A minibinder on a cupin domain, edit by edit

Our starting design was a 65-residue minibinder set against a cupin type-2 domain-containing protein from the Terrabacteria group. Every structure and binding effect you will meet here was computed, and none was measured.

The target: MADQSLVMKITDVPMKEMANGKFRDVFQITDETFGPDTKISAGQVWLAPDNTEGHLDVHDQDEAFYIISGHAQYYSDGEFIDVEPGDTVYCPAGSKHTFYTSDETLHLFWLIAGQWTTELADIKEEVDKGWNVVDGTTGWHLG

The starting design: MKAFLVVDKEDKLINVVLADPDATEEEILEKAKKIMEKNGKPFKPEDYSVMERSDERFVKVLEER

Modelled complex:
């Protein structure tokens, strides 16, 4: 269906979880959901409290984040910046970045120019294992 | 909140801990212990130290793991 907008409901994609139980992702706009001509990738992430062990991510695509709920610190290239609901974060291509959490779940929307990629070793390992698929209709009970 | 690095005796990064800007090293290491033990990993605070953002090695240790 050329030139039509589509709605990707959160319930129509699997919710994927890392084995450590601290990172959940839904992939709503990708080449797998909307085809190889898709020019952006987008979805949502939930990071559990005390997300302190992740490697920094880096990729050659610009990325934006929108903070839906929670308080955390965004790290980029030597700087830590508090984020809160309503904030938008711009991460230029090549920037080493991540979010660190304390006592709140961080829930965000992410958007990447082009096809989704990751150089974060923990996420790559989970992709190679095929992710754990979890029930995305239940609330997160983190803490 | 302020970010602190918890490092081993070889200055390898173990955790990035968010804590009160005025937190003592003991308080930061105790938080790291609770996080690590909750994740099933033993943690003896005497085996680790805290690196503050003012340390000239901070960014290298964080980014080069």
């Amino acid at each position: 269906m050329a030139d039509q907008s589509l709605v990707m409901k959160i319930t129509d994609v699997p919710m994927k979880e890392m084995a450590n139980g601290k990172f959940r992702d839904v992939f709503q706009i990708t080449d797998e959901t909307f085809g190889p001509d898709t020019k952006i990738s987008a979805g949502q992430v939930w990071l559990a409290p005390d997300n302190t062990e992740g490697h920094l991510d880096v990729h050659d695509q610009d990325e934006a984040f929108y903070i839906i709920s929670g308080h955390a610190q965004y790290y980029s290239d030597g700087e830590f910046i508090d984020v809160e609901p309503g904030d938008t974060v711009y991460c230029p291509a090549g920037s080493k970045h991540t979010f660190y959490t304390s006592d709140e779940t961080l829930h965000l929307f992410w958007l990447i120019a082009g096809q989704w990629t990751t150089e974060l070793a923990d996420i790559k390992e989970e992709v190679d294992k095929g992710w754990n698929v979890v029930d995305g209709t239940t609330g997160w009970h983190l803490g | 909140m302020k970010a602190f690095l918890v490092v081993d005796k070889e200055d390898k990064l173990i955790n990035v801990v968010l804590a009160d800007p005025d937190a003592t090293e003991e308080e930061i290491l105790e938080k790291a212990k609770k996080i690590m033990e909750k994740n099933g990993k033993p943690f003896k605070p005497e085996d680790y130290s805290v690196m503050e953002r003012s340390d000239e090695r901070f960014v290298k240790v964080l980014e080069e793991r």

The binder's second strand lay across the target, with V16 making a backbone-to-backbone hydrogen bond to target T52 and, together with L18, resting on target Y100. Its second helix covered target Y75 and F80, while its first reached target D50 and S102. From here on, residues are the binder's unless assigned to the target. Each step edited the working design, meaning the best one so far.

1. We began with V7I+N15G+R53K. V7 had no steady contact, N15 hydrogen-bonded to target T52, and R53 to the backbone of target G78. The edits were predicted to make the binder more potent, and this became the working design. K53 kept its hydrogen bond and added a salt bridge to target E79. G15 only grazed target T52, but I35 now packed there, perhaps using the room glycine left. I7 stayed out of contact.

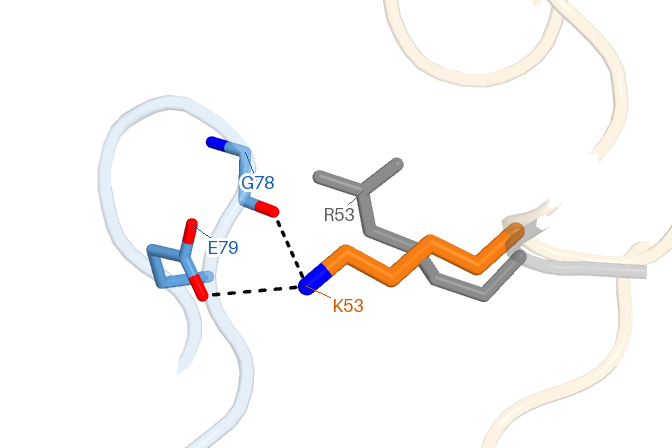
R53K beside target G78 and E79, with the old side chain gray, the new one orange and target residues blue. Each close-up shows one of several predicted models, with close polar atoms joined by dashes; the text goes by what most predictions agree on, which may be fewer bonds.

2. Next came V16H+L18S+R65T. V16 and L18 shared target Y100, and R65 hydrogen-bonded to the backbone of target E53 and G54. The modelled bond with the target was far weaker than in the working design. No reliable pose emerged, possibly because two nonpolar contacts had turned polar at once.

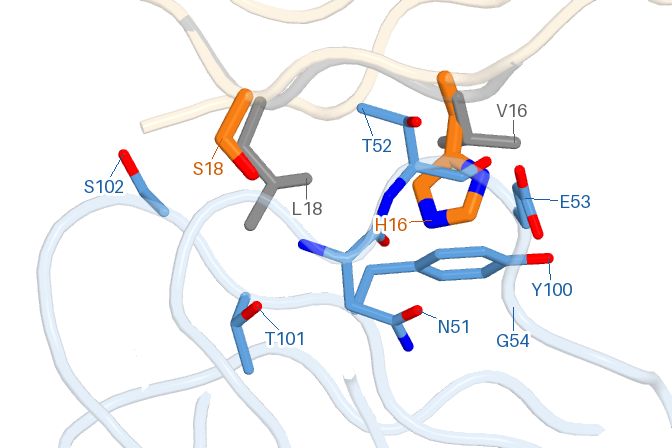
V16H and L18S, overlaid on the earlier pose, near target T52, Y100 and S102.

3. In K2M+L18I, K2 had only brushed target Q73, whereas L18 lay against target Q73, Y100, T101 and S102. In silico, affinity declined. M2 remained peripheral, I18 kept only target Y100 and S102, and K53 lost its hydrogen bond. Isoleucine branches nearer the backbone and may have fitted less well.

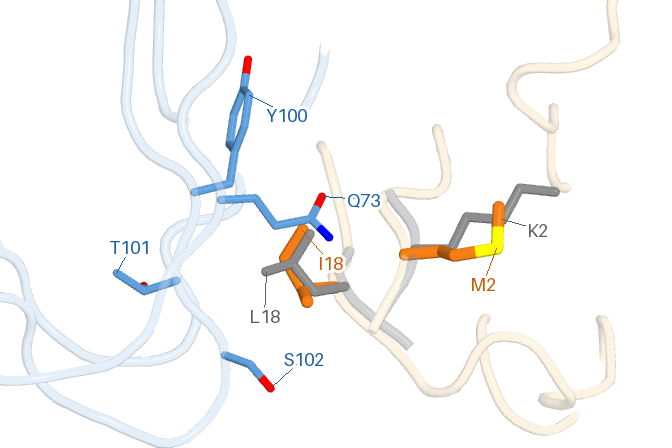
L18I and K2M with target Q73, Y100, T101 and S102.

4. F4Y+L13F changed two residues without steady target contacts. The binder was expected to bind more tightly, and both edits were carried forward. F13 packed on target E53, L62 gained target L56, and Y4 still made no lasting contact. The ring at 13 plausibly extended the interface, although it was never tried alone.

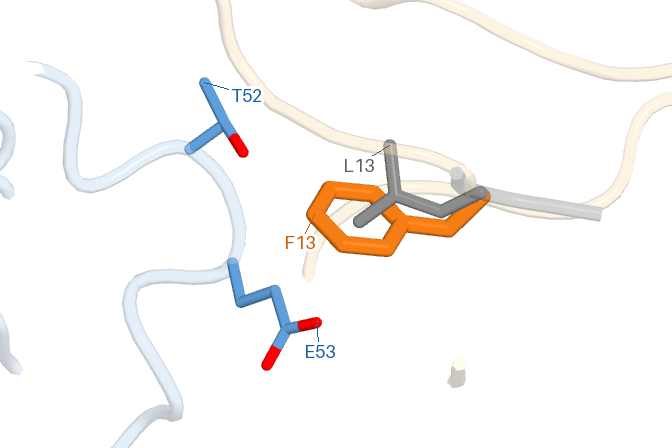
L13F beside target T52 and E53.

5. For A3P+N39D, A3 had rested on target F80 and N39 had skimmed target K22. Predicted potency rose, giving a new working design. P3 stayed on target F80, and D39 formed a salt bridge with target K22. K53 traded its salt bridge for packing on target F80, V59 reached target G78, and R65 hydrogen-bonded to target Y100. Charge pairing, a stiffer backbone, or both may have helped.

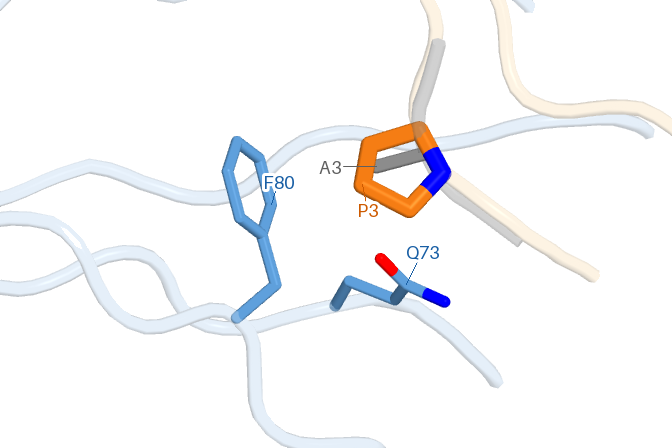
A3P with target Q73 and F80.

6. V16L+L18I+F58W altered the pair on target Y100 and a ring on target F80. The computed bond was much weaker. L16 reached target F80 and W58 stayed there, but I18 lost target T101, and the hydrogen bonds from M1 to target Q73 and K31 to target S102 disappeared. Extra bulk may have shifted the binder.

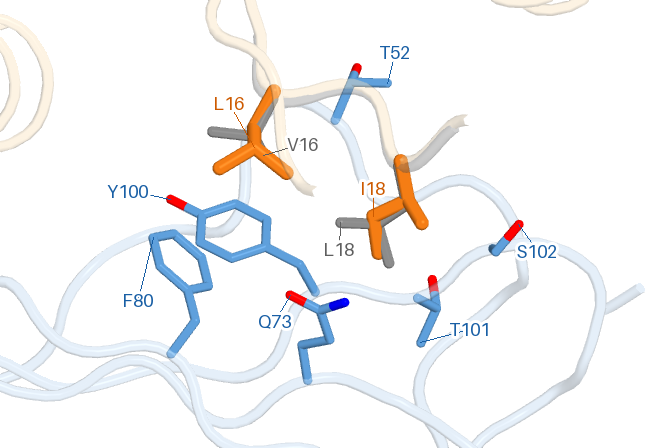
L18I and V16L among target T52, Q73, F80 and Y100.

7. P3A+G15N restored two original residues, where P3 sat on target F80 and G15 grazed target T52. Modelled affinity fell sharply. A3 kept its contact, N15 regained its hydrogen bond and K53 its salt bridge, yet F13, I35 and K53 lost their packing on target E53, T52 and F80, respectively. That packing apparently mattered more than the recovered polar contacts.

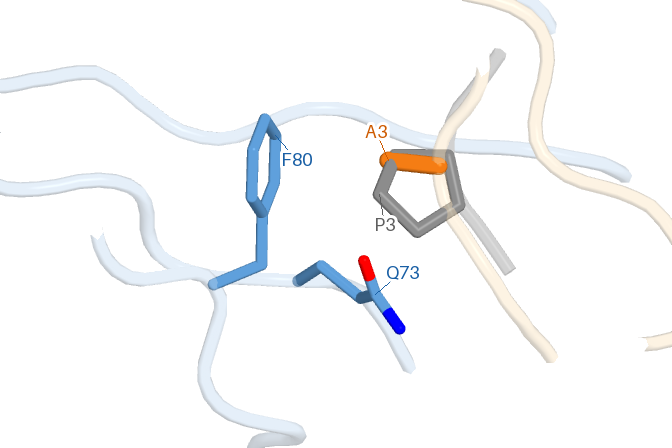
P3A with target Q73 and F80.

8. With M1H+V16Y, we changed M1, whose backbone bonded to target Q73, and V16, on target T52 and Y100. The binder was expected to bind far less tightly. Y16 added contacts with target Q73 and F80, but H1 lost the backbone bond, and F13, V59 and L62 each lost a packing partner. The large ring may have unsettled the surrounding fit.

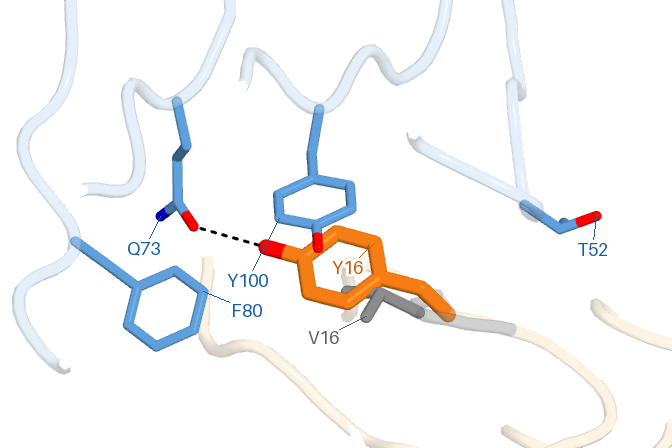
V16Y among target T52, Q73, F80 and Y100.

9. L18F+F58I replaced the leucine on target Y100 and the ring on target F80. The variant was predicted to be less potent. Both new residues kept the old partners, and some packing appeared elsewhere, but M1 and K31 lost their hydrogen bonds and V59 left target G78. The changed shapes perhaps seated the binder differently.

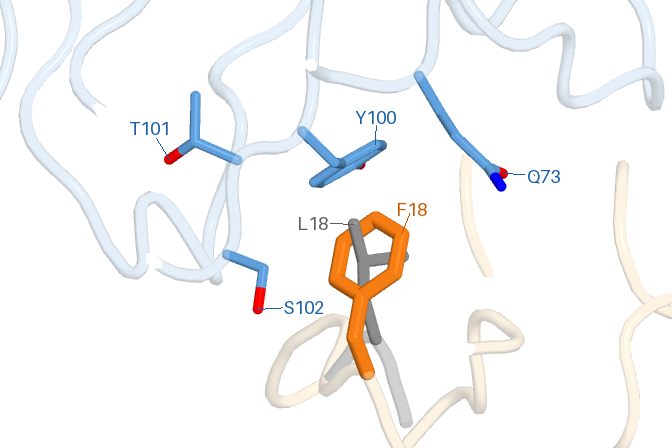
L18F against target Q73, Y100, T101 and S102.

10. In V16I+I35F+L62R, V16 had packed on target Y100, I35 on target D50 and T52, and L62 on target L56, Y75 and F80. The predicted bond weakened greatly, leaving no trustworthy pose. Putting a charge into that last, nonpolar patch was a likely cost, though all three residues also grew.

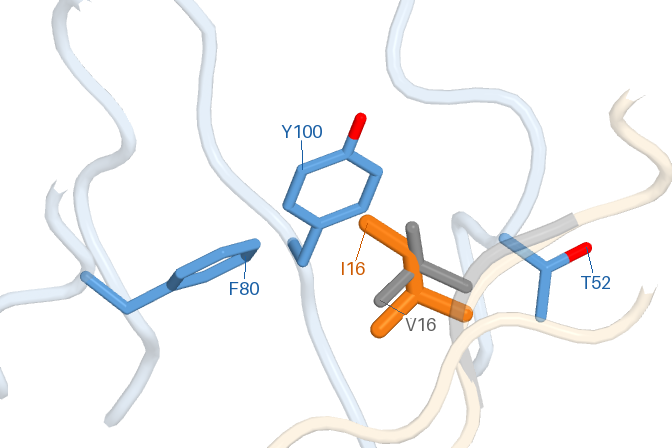
V16I, overlaid on the earlier pose, with target T52, F80 and Y100.

11. M1R+L18Q+K53E changed residues touching target Q73, Y100 and F80, respectively. In silico, affinity dropped steeply, and the binder's placement was uncertain. Glutamine may have been too polar at 18, and a glutamate at 53 could have been repelled by target E79.

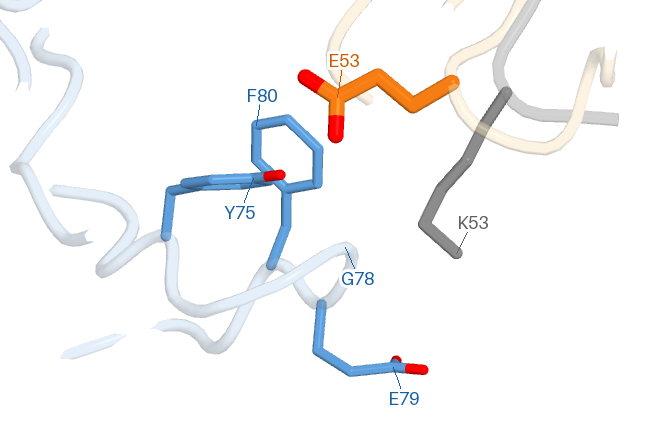
K53E, overlaid on the earlier pose, near target G78, E79 and F80.

12. Then came I35M+F58A+E63D. I35 touched target D50 and T52, and F58 target F80. E63 packed on target L56, hydrogen-bonded to target Y75 and formed a salt bridge with target K96. Binding was expected to be much looser. M35 kept its partners, but A58 had no steady contact and D63 retained only the hydrogen bond. Both shortened side chains probably lacked reach.

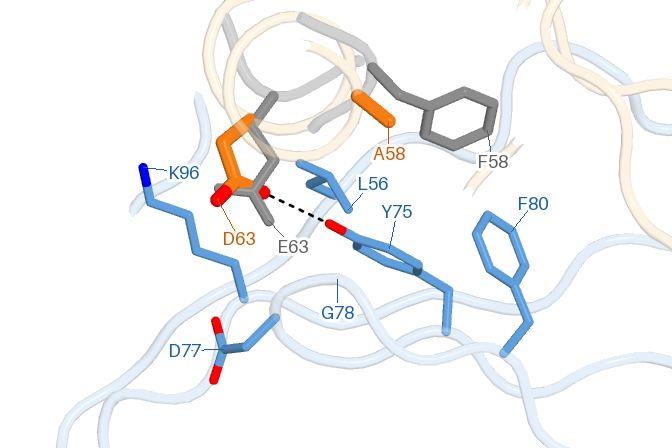
E63D and F58A with target L56, Y75, F80 and K96.

13. V16L+L18E+K31E altered the pair on target Y100 and the lysine bonded to target S102. Predicted potency was far lower, with no dependable pose. Burying a carboxylate at 18 would be costly, although the other edits may have contributed.

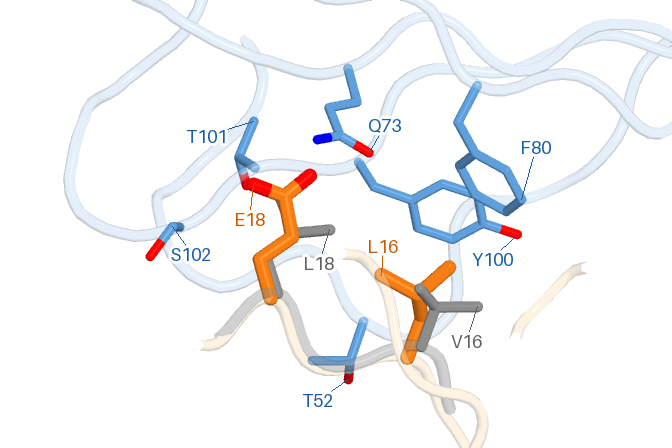
L18E and V16L, overlaid on the earlier pose, near target Q73, Y100 and S102.

14. In K41L+R65H, K41 had formed a salt bridge with target E53, while R65 had contacted target E53, G54, L56 and Y100. The modelled bond was weaker. L41 had no steady partner and H65 only brushed target E53, suggesting that long, positive side chains suited this acidic loop.

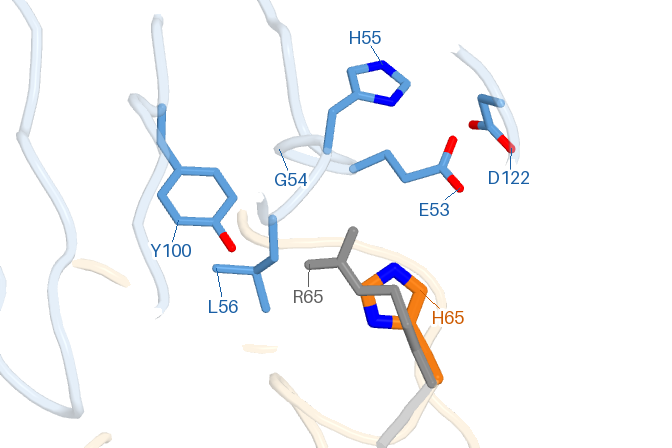
R65H near target E53, G54, L56 and Y100.

15. D39L+L62Y replaced the partner of target K22 and the leucine on target L56, Y75 and F80. Computed affinity declined steeply, and no convincing pose was found. Leucine could not form the salt bridge, and tyrosine may have crowded the patch.

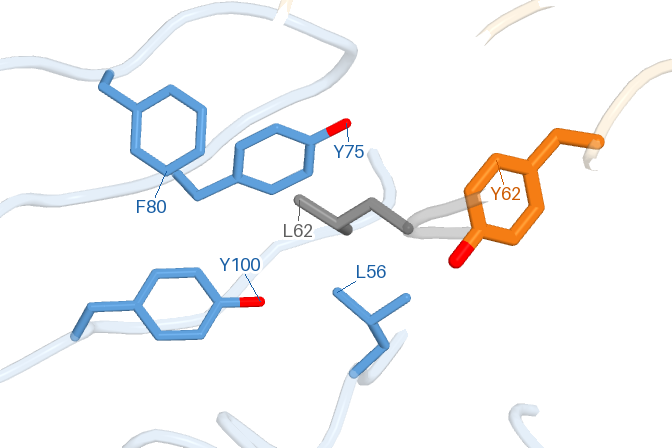
L62Y, overlaid on the earlier pose, among target L56, Y75, F80 and Y100.

16. P3W+R65W changed the proline on target F80 and the arginine bonded to target E53, G54 and Y100. The binder was expected to bind much less tightly, and its pose was unresolved. Tryptophan might have been too bulky at 3, or unable to replace arginine's several hydrogen bonds at 65.

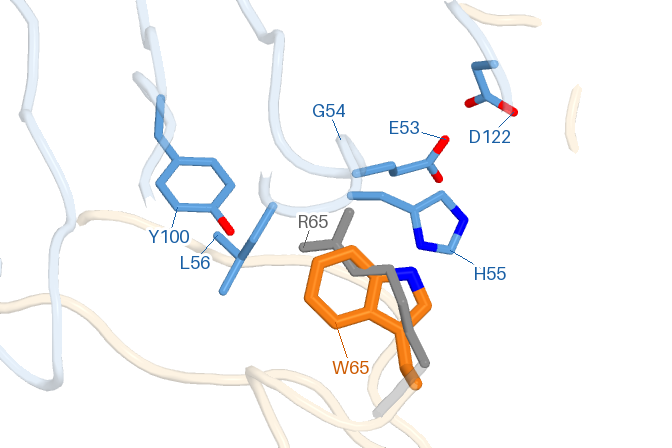
R65W near target E53, G54, L56 and Y100.

17. For K53S+E63D, K53 had packed on target F80, and E63 had engaged target L56, Y75 and K96. The variant was predicted to be far less potent, without a credible pose. Aspartate may again have fallen short, as in step 12, while serine removed lysine's long packing surface.

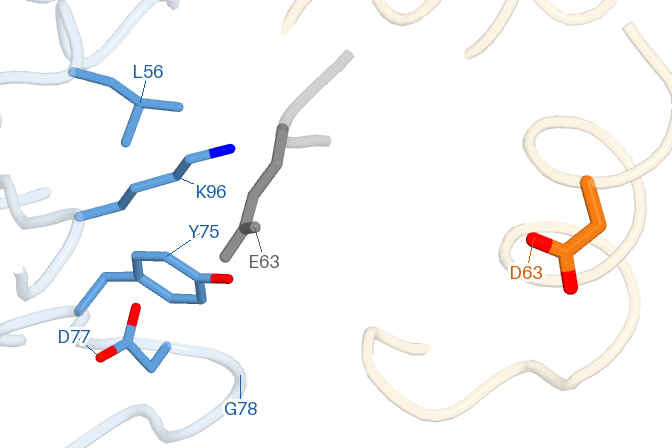
E63D, overlaid on the earlier pose, with target L56, Y75, D77 and K96.

The best design was therefore the one from step 5, carrying A3P+F4Y+V7I+L13F+N15G+N39D+R53K. It was predicted to bind far better than the start, with a confidently modelled interface.

The final design: MKPYLVIDKEDKFIGVVLADPDATEEEILEKAKKIMEKDGKPFKPEDYSVMEKSDERFVKVLEER

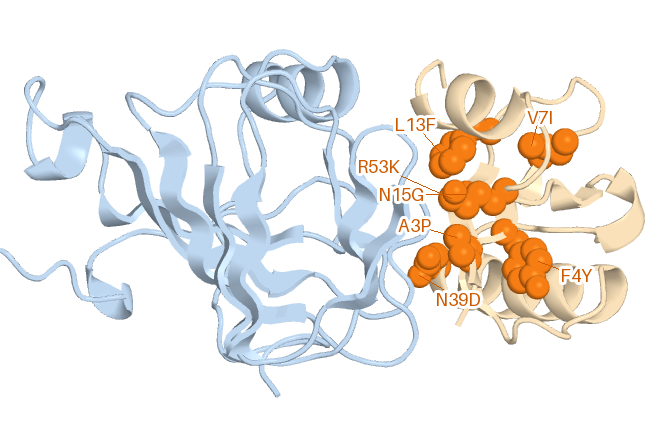
The whole final complex, with the target pale blue, the binder pale orange and side chains that differ from the start as orange spheres.

So what did this target want? Since edits always came in groups, each preference is an inference. The predictions favored closely fitting nonpolar side chains at the center: V16 and L18 on target Y100, with the backbone of V16 bonded to target T52, and P3, F58 and L62 around target F80. They also favored G15 near target T52, with I35 packing there and F13 on target E53.

Around that center, they favored charges with the right sign and reach: D39 for target K22, K41 and R65 for the loop bearing target E53, E63 for target Y75 and K96, and K53 lying on target F80 near E79. They argued against polar or larger residues at 16, 18 and 62, and against shortening 58, 63 or 65. An added hydrogen bond or contact was no guarantee of better predicted binding when the neighboring fit was lost.